# A minibinder against a Flavobacteriaceae long-chain acyl-CoA synthetase

The target is a long-chain acyl-CoA synthetase from Flavobacteriaceae.

Target sequence: MNSVTRLFDIPYYQLRTLPSDEAFTTKYDGKWISISTQTYIDRINTVSRGLLRLGVRKEDKIAVISSNNRTEWHILDMAILQIGAQNVPVYPTISLEDYEYIFNHAECKYCFVSDQQLFEKITSIREKLPLLEQIYTFDEVKNAQNWHILSELGADTSNQNEVEKT

Starting binder: GREREIRRLAREFLRAINRSGQLKLDPESEDLEVLAVYLRAFFPLAVIIVDGKMRNIEVDPKENPEAFEILEKIRRAMQ

Modelled complex:
Amino acid sequence: MNSVTRLFDIPYYQLRTLPSDEAFTTKYDGKWISISTQTYIDRINTVSRGLLRLGVRKEDKIAVISSNNRTEWHILDMAILQIGAQNVPVYPTISLEDYEYIFNHAECKYCFVSDQQLFEKITSIREKLPLLEQIYTFDEVKNAQNWHILSELGADTSNQNEVEKT
Amino acid sequence: GREREIRRLAREFLRAINRSGQLKLDPESEDLEVLAVYLRAFFPLAVIIVDGKMRNIEVDPKENPEAFEILEKIRRAMQ
Repeated sequence: MNSVTRLFDIPYYQLRTLPSDEAFTTKYDGKWISISTQTYIDRINTVSRGLLRLGVRKEDKIAVISSNNRTEWHILDMAILQIGAQNVPVYPTISLEDYEYIFNHAECKYCFVSDQQLFEKITSIREKLPLLEQIYTFDEVKNAQNWHILSELGADTSNQNEVEKT
Repeated sequence: GREREIRRLAREFLRAINRSGQLKLDPESEDLEVLAVYLRAFFPLAVIIVDGKMRNIEVDPKENPEAFEILEKIRRAMQ
């Protein structure tokens, strides 16, 4: 892959060379759902703009915990990397004591979880996570903030030049 | 050789992906090429050219353990 020096440049390389209508395909509620290469890139940029508006800064740490391999994880991963923040991926099956250790050792500012079970696990130890500012979910979970807020914040493209700074 | 082994494994991988219903790919495509196999945390991702398109094929070990095992063989062969 010529001229690719950073992981978050790979989607642009794919768009430039051989774009696909099925750049990612993930199973939701028993159905396979695809997004195109262009949609993948558009969502990465939208999420990056949203993260900046939440106040995510270079070198901030974001924990990401998913029960399954899914498109949202990959979009968020690239969006975090693109703005110079750090993705701290965590297994969905470790103990509450291990979550506490990881979150505090890495100093995670935000946490994204795929589903209600994980949301409940992290919430159950929230008082032990003093640096954690907010938990977001990929799935719709009652009484939880959905990561869709990032798309709402990122709809305004006026900060796109901040996303693209070296 | 190594390239032939990777292509053989890639055909098997695409067949496993097809069996799951995730995608409908041509394992005999003449343009079949594995560009990379990434481990992003514990979620493997294969970047493959097939059917004239570059695709990111994510594999969930719970959903498709067969495809996951083949992808690990591809990753080892590419080292």

Nothing here is measured: the structures are predictions, and each effect is judged by a computed interface score.

## The binder loop facing target Trp73

The mutant Arg40→Glu ranks far worse than its parent, the starting binder. Arg40, in the loop after the binder's first strand, lies against target Leu7 and Trp73 and forms a salt bridge with Asp77. With glutamate, the model cannot place the binder reliably, probably because an attractive charge pair has become a repulsive one.

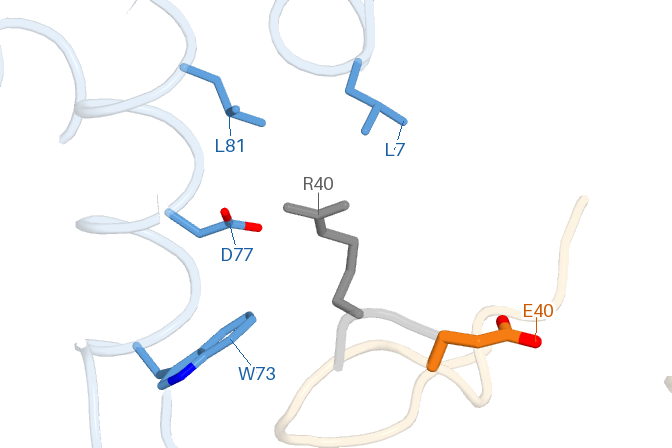
Binder Arg40→Glu laid onto the parent's pose, with the old side chain gray, the new one orange and target Leu7, Trp73, Asp77 and Leu81 blue. Throughout, dashed lines are the polar contacts of just the one model drawn; the text goes by what most predictions agree on, which may be fewer bonds.

Arg40→Tyr is strongly disfavored by the calculation. Again no dependable binding mode emerges. Tyrosine offers a broad surface for packing but no positive charge for target Asp77, suggesting that bulk cannot stand in for the salt bridge.

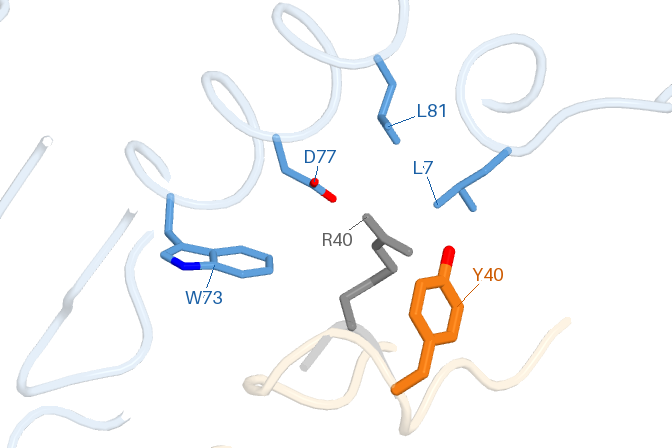
Binder Arg40→Tyr near target Leu7, Trp73, Asp77 and Leu81.

Phe43→His, in the same loop, is predicted to bind far better and becomes the parent. Phenylalanine rests against target Ser66, Asn68, Asn69 and Trp73. Histidine keeps the packing with Asn69 and Trp73 and adds a hydrogen bond to Trp73. A ring with polar nitrogens seems better matched to this largely polar patch.

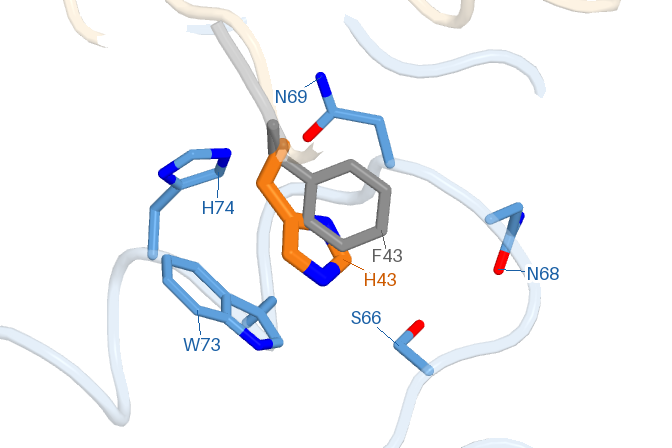
Binder Phe43→His among target Ser66, Asn68, Asn69, Trp73 and His74.

## The third strand and the Asp77 site

With Asn56→Tyr, the modelled interaction gets much weaker. Asn56, on the binder's third strand, hydrogen-bonds to target Gln14, engages the Ala23 backbone through both its side chain and its main chain, and touches Phe24. The mutant has no convincing placement, plausibly because a large ring cannot reproduce the short amide's bonding geometry.

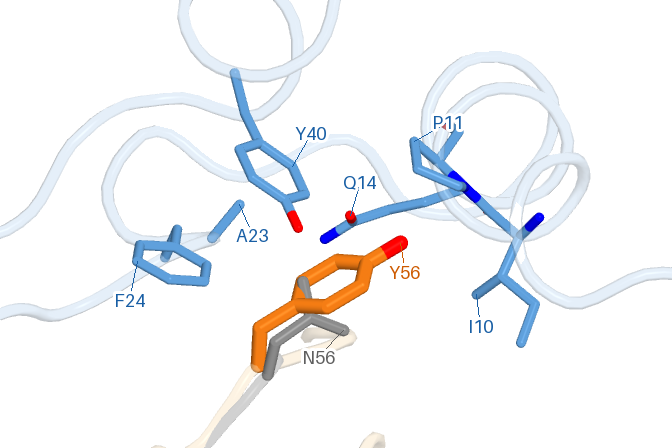
Binder Asn56→Tyr near target Gln14, Ala23 and Phe24.

Arg40→Ala is far inferior by the score. A methyl group cannot replace the loop arginine's salt bridge to target Asp77 or its packing on Trp73, and the complex becomes uncertain. Since alanine brings neither bulk nor repulsion, losing the arginine appears costly in itself.

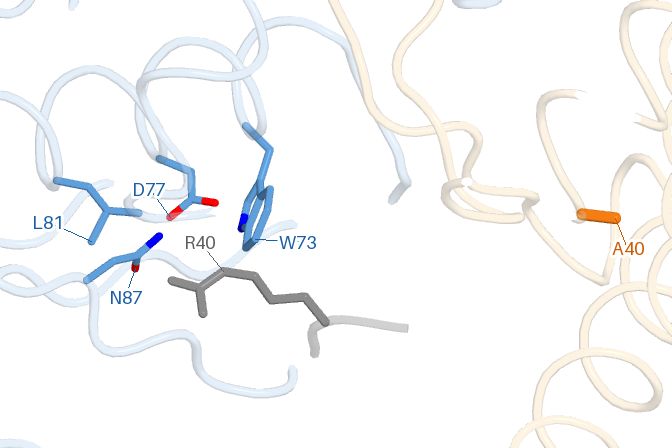
Binder Arg40→Ala laid onto the parent's pose, near target Trp73 and Asp77.

The calculation favors Arg55→Tyr, which is carried forward. On the third strand, a salt bridge to target Glu22 gives way to ring packing against that glutamate and target Ser20. Elsewhere, binder Ser20 gains a backbone hydrogen bond to target Trp32, and binder Arg40 packs against Asp77. The ring may seat the strand better than a flexible charged chain does.

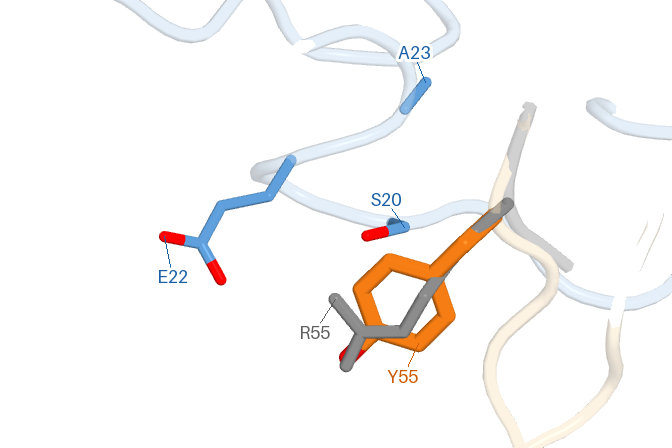
Binder Arg55→Tyr beside target Ser20, Glu22 and Ala23.

## The strands and the adjoining loop

Ile49→Val ranks about level with the parent and is not kept. Both side chains reach from the binder's second strand to target Leu18, so isoleucine's extra carbon seems unnecessary for this hydrophobic contact.

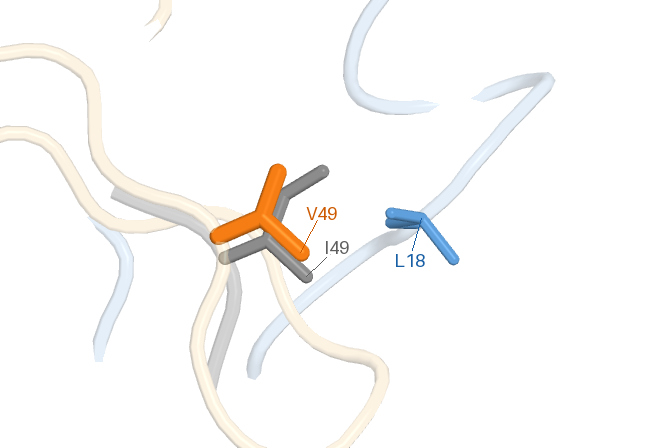
Binder Ile49→Val next to target Leu18.

Ala41→Glu is predicted to bind worse. This loop alanine tucks against target Trp73 and Pro89, whereas glutamate keeps only Pro89. Binder His43 gains a hydrogen bond to Trp73, but neighbouring Arg40 loses its packing on target Leu7 and Trp73. A longer, charged side chain probably sits poorly on this nonpolar surface and disturbs the loop.

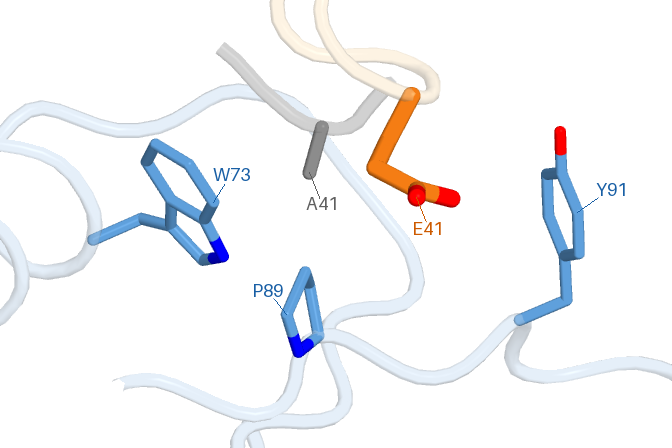
Binder Ala41→Glu near target Trp73, Pro89 and Tyr91.

Asn56→Glu ranks far below the parent. The prediction no longer settles on a credible complex. Glutamate is longer than asparagine and lacks its side-chain hydrogen-bond donor, so this third-strand network with target Gln14 and Ala23 likely needs more than polarity alone.

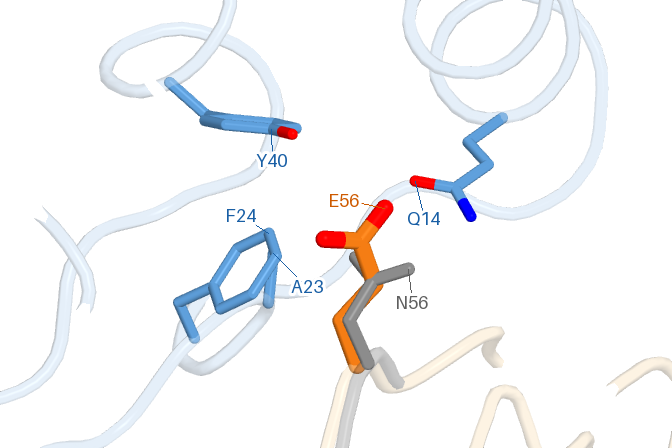
Binder Asn56→Glu laid onto the parent's pose, near target Gln14, Ala23 and Phe24.

His43→Ile weakens the modelled interaction. In the current parent, the loop histidine hydrogen-bonds to target Asn69 and packs against Asn69 and Trp73. Isoleucine retains only the Asn69 packing. Together with the phenylalanine result, this suggests that the site prefers a ring capable of hydrogen bonding.

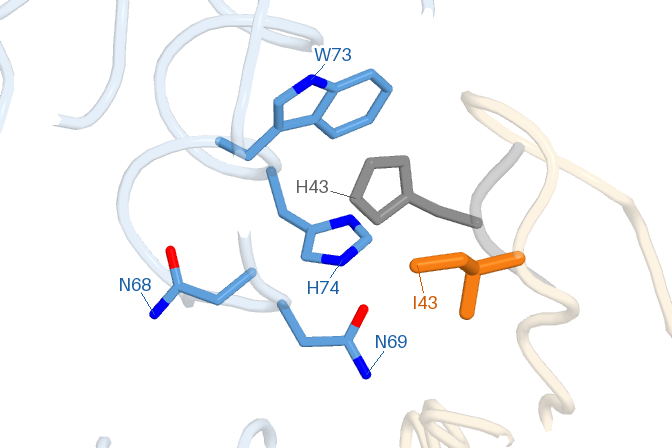
Binder His43→Ile near target Asn68, Asn69, Trp73 and His74.

Arg40→Tyr, now made in the parent carrying His43 and Tyr55, ranks worse. This time the binder stays docked, with tyrosine against target Trp73, but the Asp77 salt bridge and Leu7 contact are gone. The intervening substitutions may cushion the loss, though arginine remains preferred.

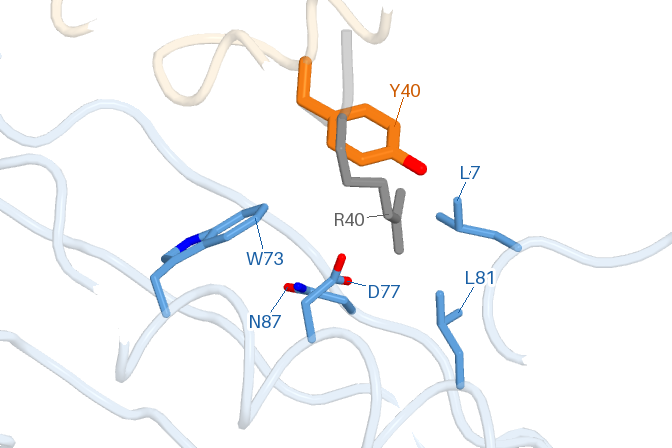
Binder Arg40→Tyr near target Leu7, Trp73, Asp77 and Asn87.

The calculation disfavors Val47→Ala. Valine, on the second strand, only grazes target Gln14, and alanine makes no consistent contact. Other contacts shift in both directions, with binder Arg40 leaving target Leu7, for example. The direct contact hardly explains the result; valine may instead help support the strand, as β-branched residues often do.

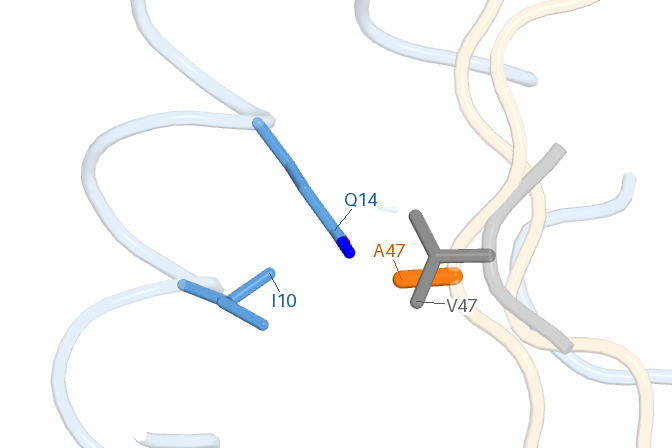
Binder Val47→Ala near target Ile10 and Gln14.

## Around target Phe24, Gln14 and Tyr91

Glu58→Ala is superior by the score and becomes the parent. This third-strand glutamate touches target Asn69 and hydrogen-bonds to His74, while alanine rests against Phe24. Binder His43 and Pro44 gain hydrogen bonds with target Asn68 and Asn69, respectively, although binder Phe42 loses some packing. Removing the long acidic chain may let the loop settle closer to those asparagines.

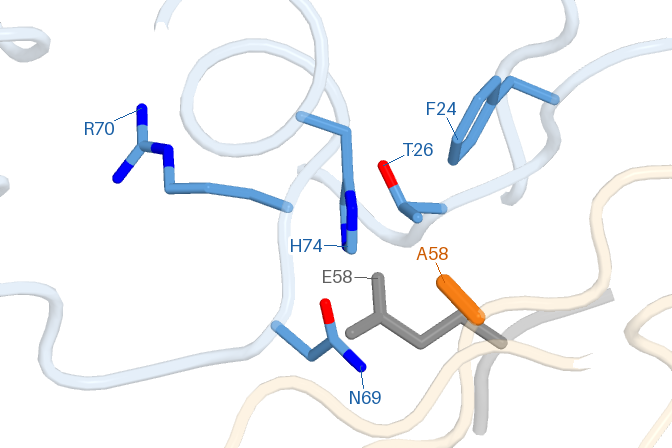
Binder Glu58→Ala among target Phe24, Asn69, Arg70 and His74.

Val47→Leu leaves predicted binding essentially unchanged and is not retained. Leucine extends from the second strand to target Met1 and Ile10, but binder Tyr38 loses Ile10 and Ala58 loses Phe24. The gains and losses may cancel. Given the alanine result, some hydrophobic bulk seems useful here, with or without β-branching.

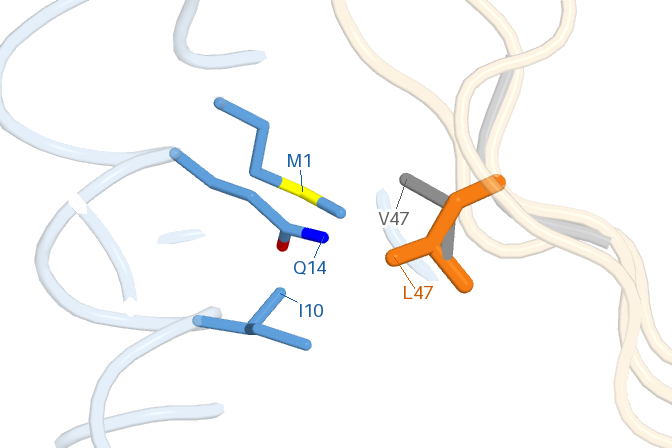
Binder Val47→Leu near target Met1, Ile10 and Gln14.

Phe42→Trp ranks about the same, so the parent stands. The larger ring keeps this loop position's contact with target Tyr91 and also reaches Pro92, but the added surface brings no evident advantage.

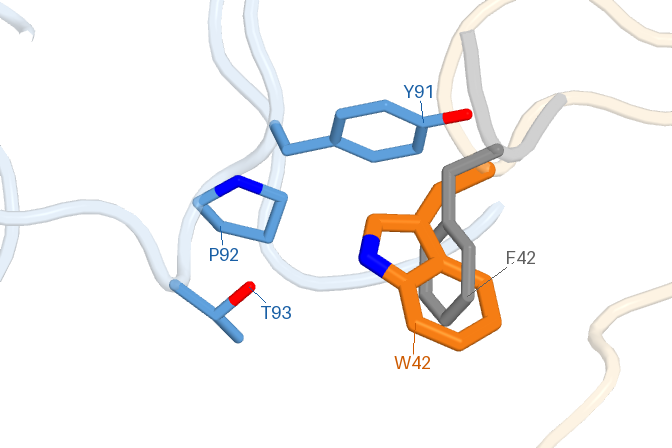
Binder Phe42→Trp beside target Tyr91, Pro92 and Thr93.

Met54→Gln is neutral by the score and is not adopted. Methionine, on the third strand, lies across target Tyr13, Gln14 and Leu18. Glutamine loses Tyr13, keeps the other contacts and adds a backbone-mediated hydrogen bond with Gln14. Both preserve the main-chain pairing with Leu18, which may matter more than side-chain polarity.

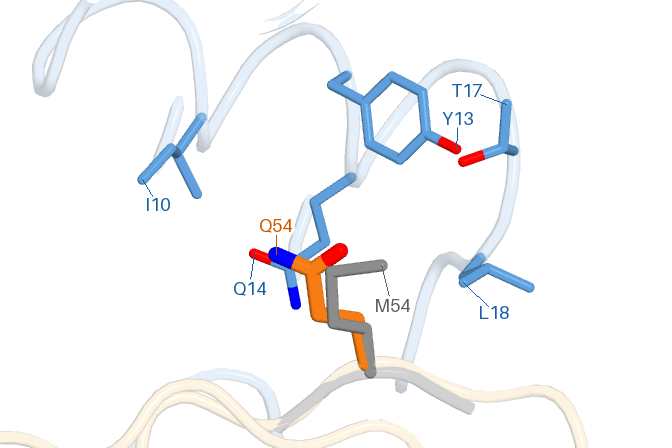
Binder Met54→Gln near target Tyr13, Gln14 and Leu18.

With Phe42→Val, the modelled interaction is about as strong as before, and the parent is kept. Valine touches target Tyr91 and Pro92, as tryptophan does, while neighbouring loop contacts rearrange. This position apparently accepts nonpolar side chains of quite different sizes.

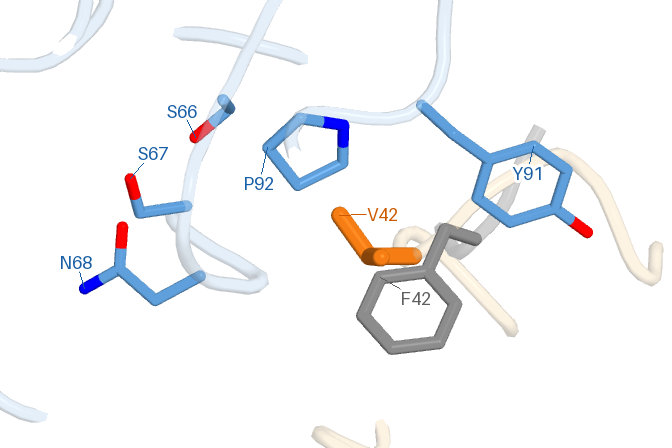
Binder Phe42→Val near target Asn68, Tyr91 and Pro92.

Ala41→Gly makes no clear difference to the ranking and is not carried forward. The loop alanine packs against target Pro89, whereas glycine merely brushes Pro89 and Trp73. Set beside the glutamate mutant, this suggests that staying small and uncharged matters more than the methyl contact.

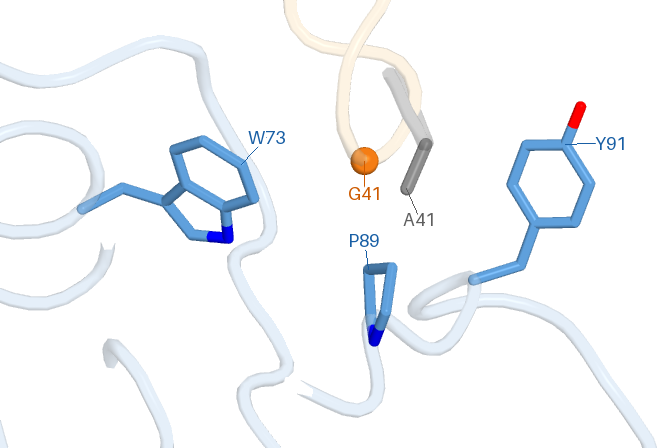
Binder Ala41→Gly near target Trp73, Pro89 and Tyr91.

## The whole interface

The best design combines Phe43→His, Arg55→Tyr and Glu58→Ala. It ranks far better than the starting binder, and its interface is predicted with confidence.

Final binder: GREREIRRLAREFLRAINRSGQLKLDPESEDLEVLAVYLRAFHPLAVIIVDGKMYNIAVDPKENPEAFEILEKIRRAMQ

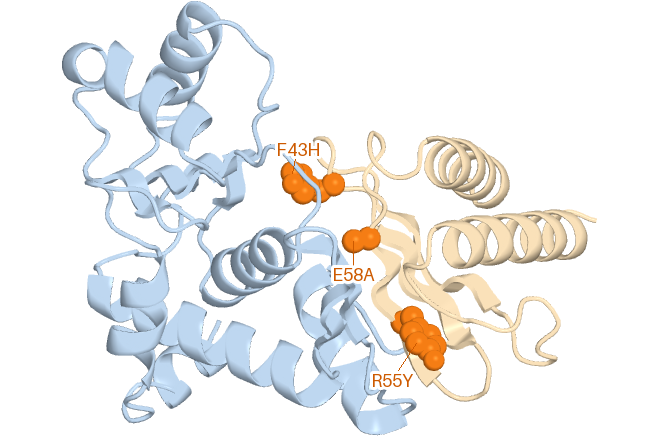
The final complex, with the target pale blue, the binder pale orange and the substituted side chains as orange spheres.

The predictions favor a binder anchored by Arg40, whose positive charge meets target Asp77, and Asn56, whose short amide fits between target Gln14 and the Ala23 backbone. Every substitution tried at either position is disfavored. Around these anchors, they favor a hydrogen-bonding ring at binder position 43 for target Asn68, Asn69 and Trp73, tyrosine at 55 against target Glu22, and alanine at 58 against target Phe24.

Binder position 41 is best kept small, and 47 at least as large as valine. Positions 42 and 49 tolerate the nonpolar alternatives tried, and 54 accepts glutamine. The calculations argue against glutamate at 40, 41, 56 or 58, and against giving up histidine's polarity at 43.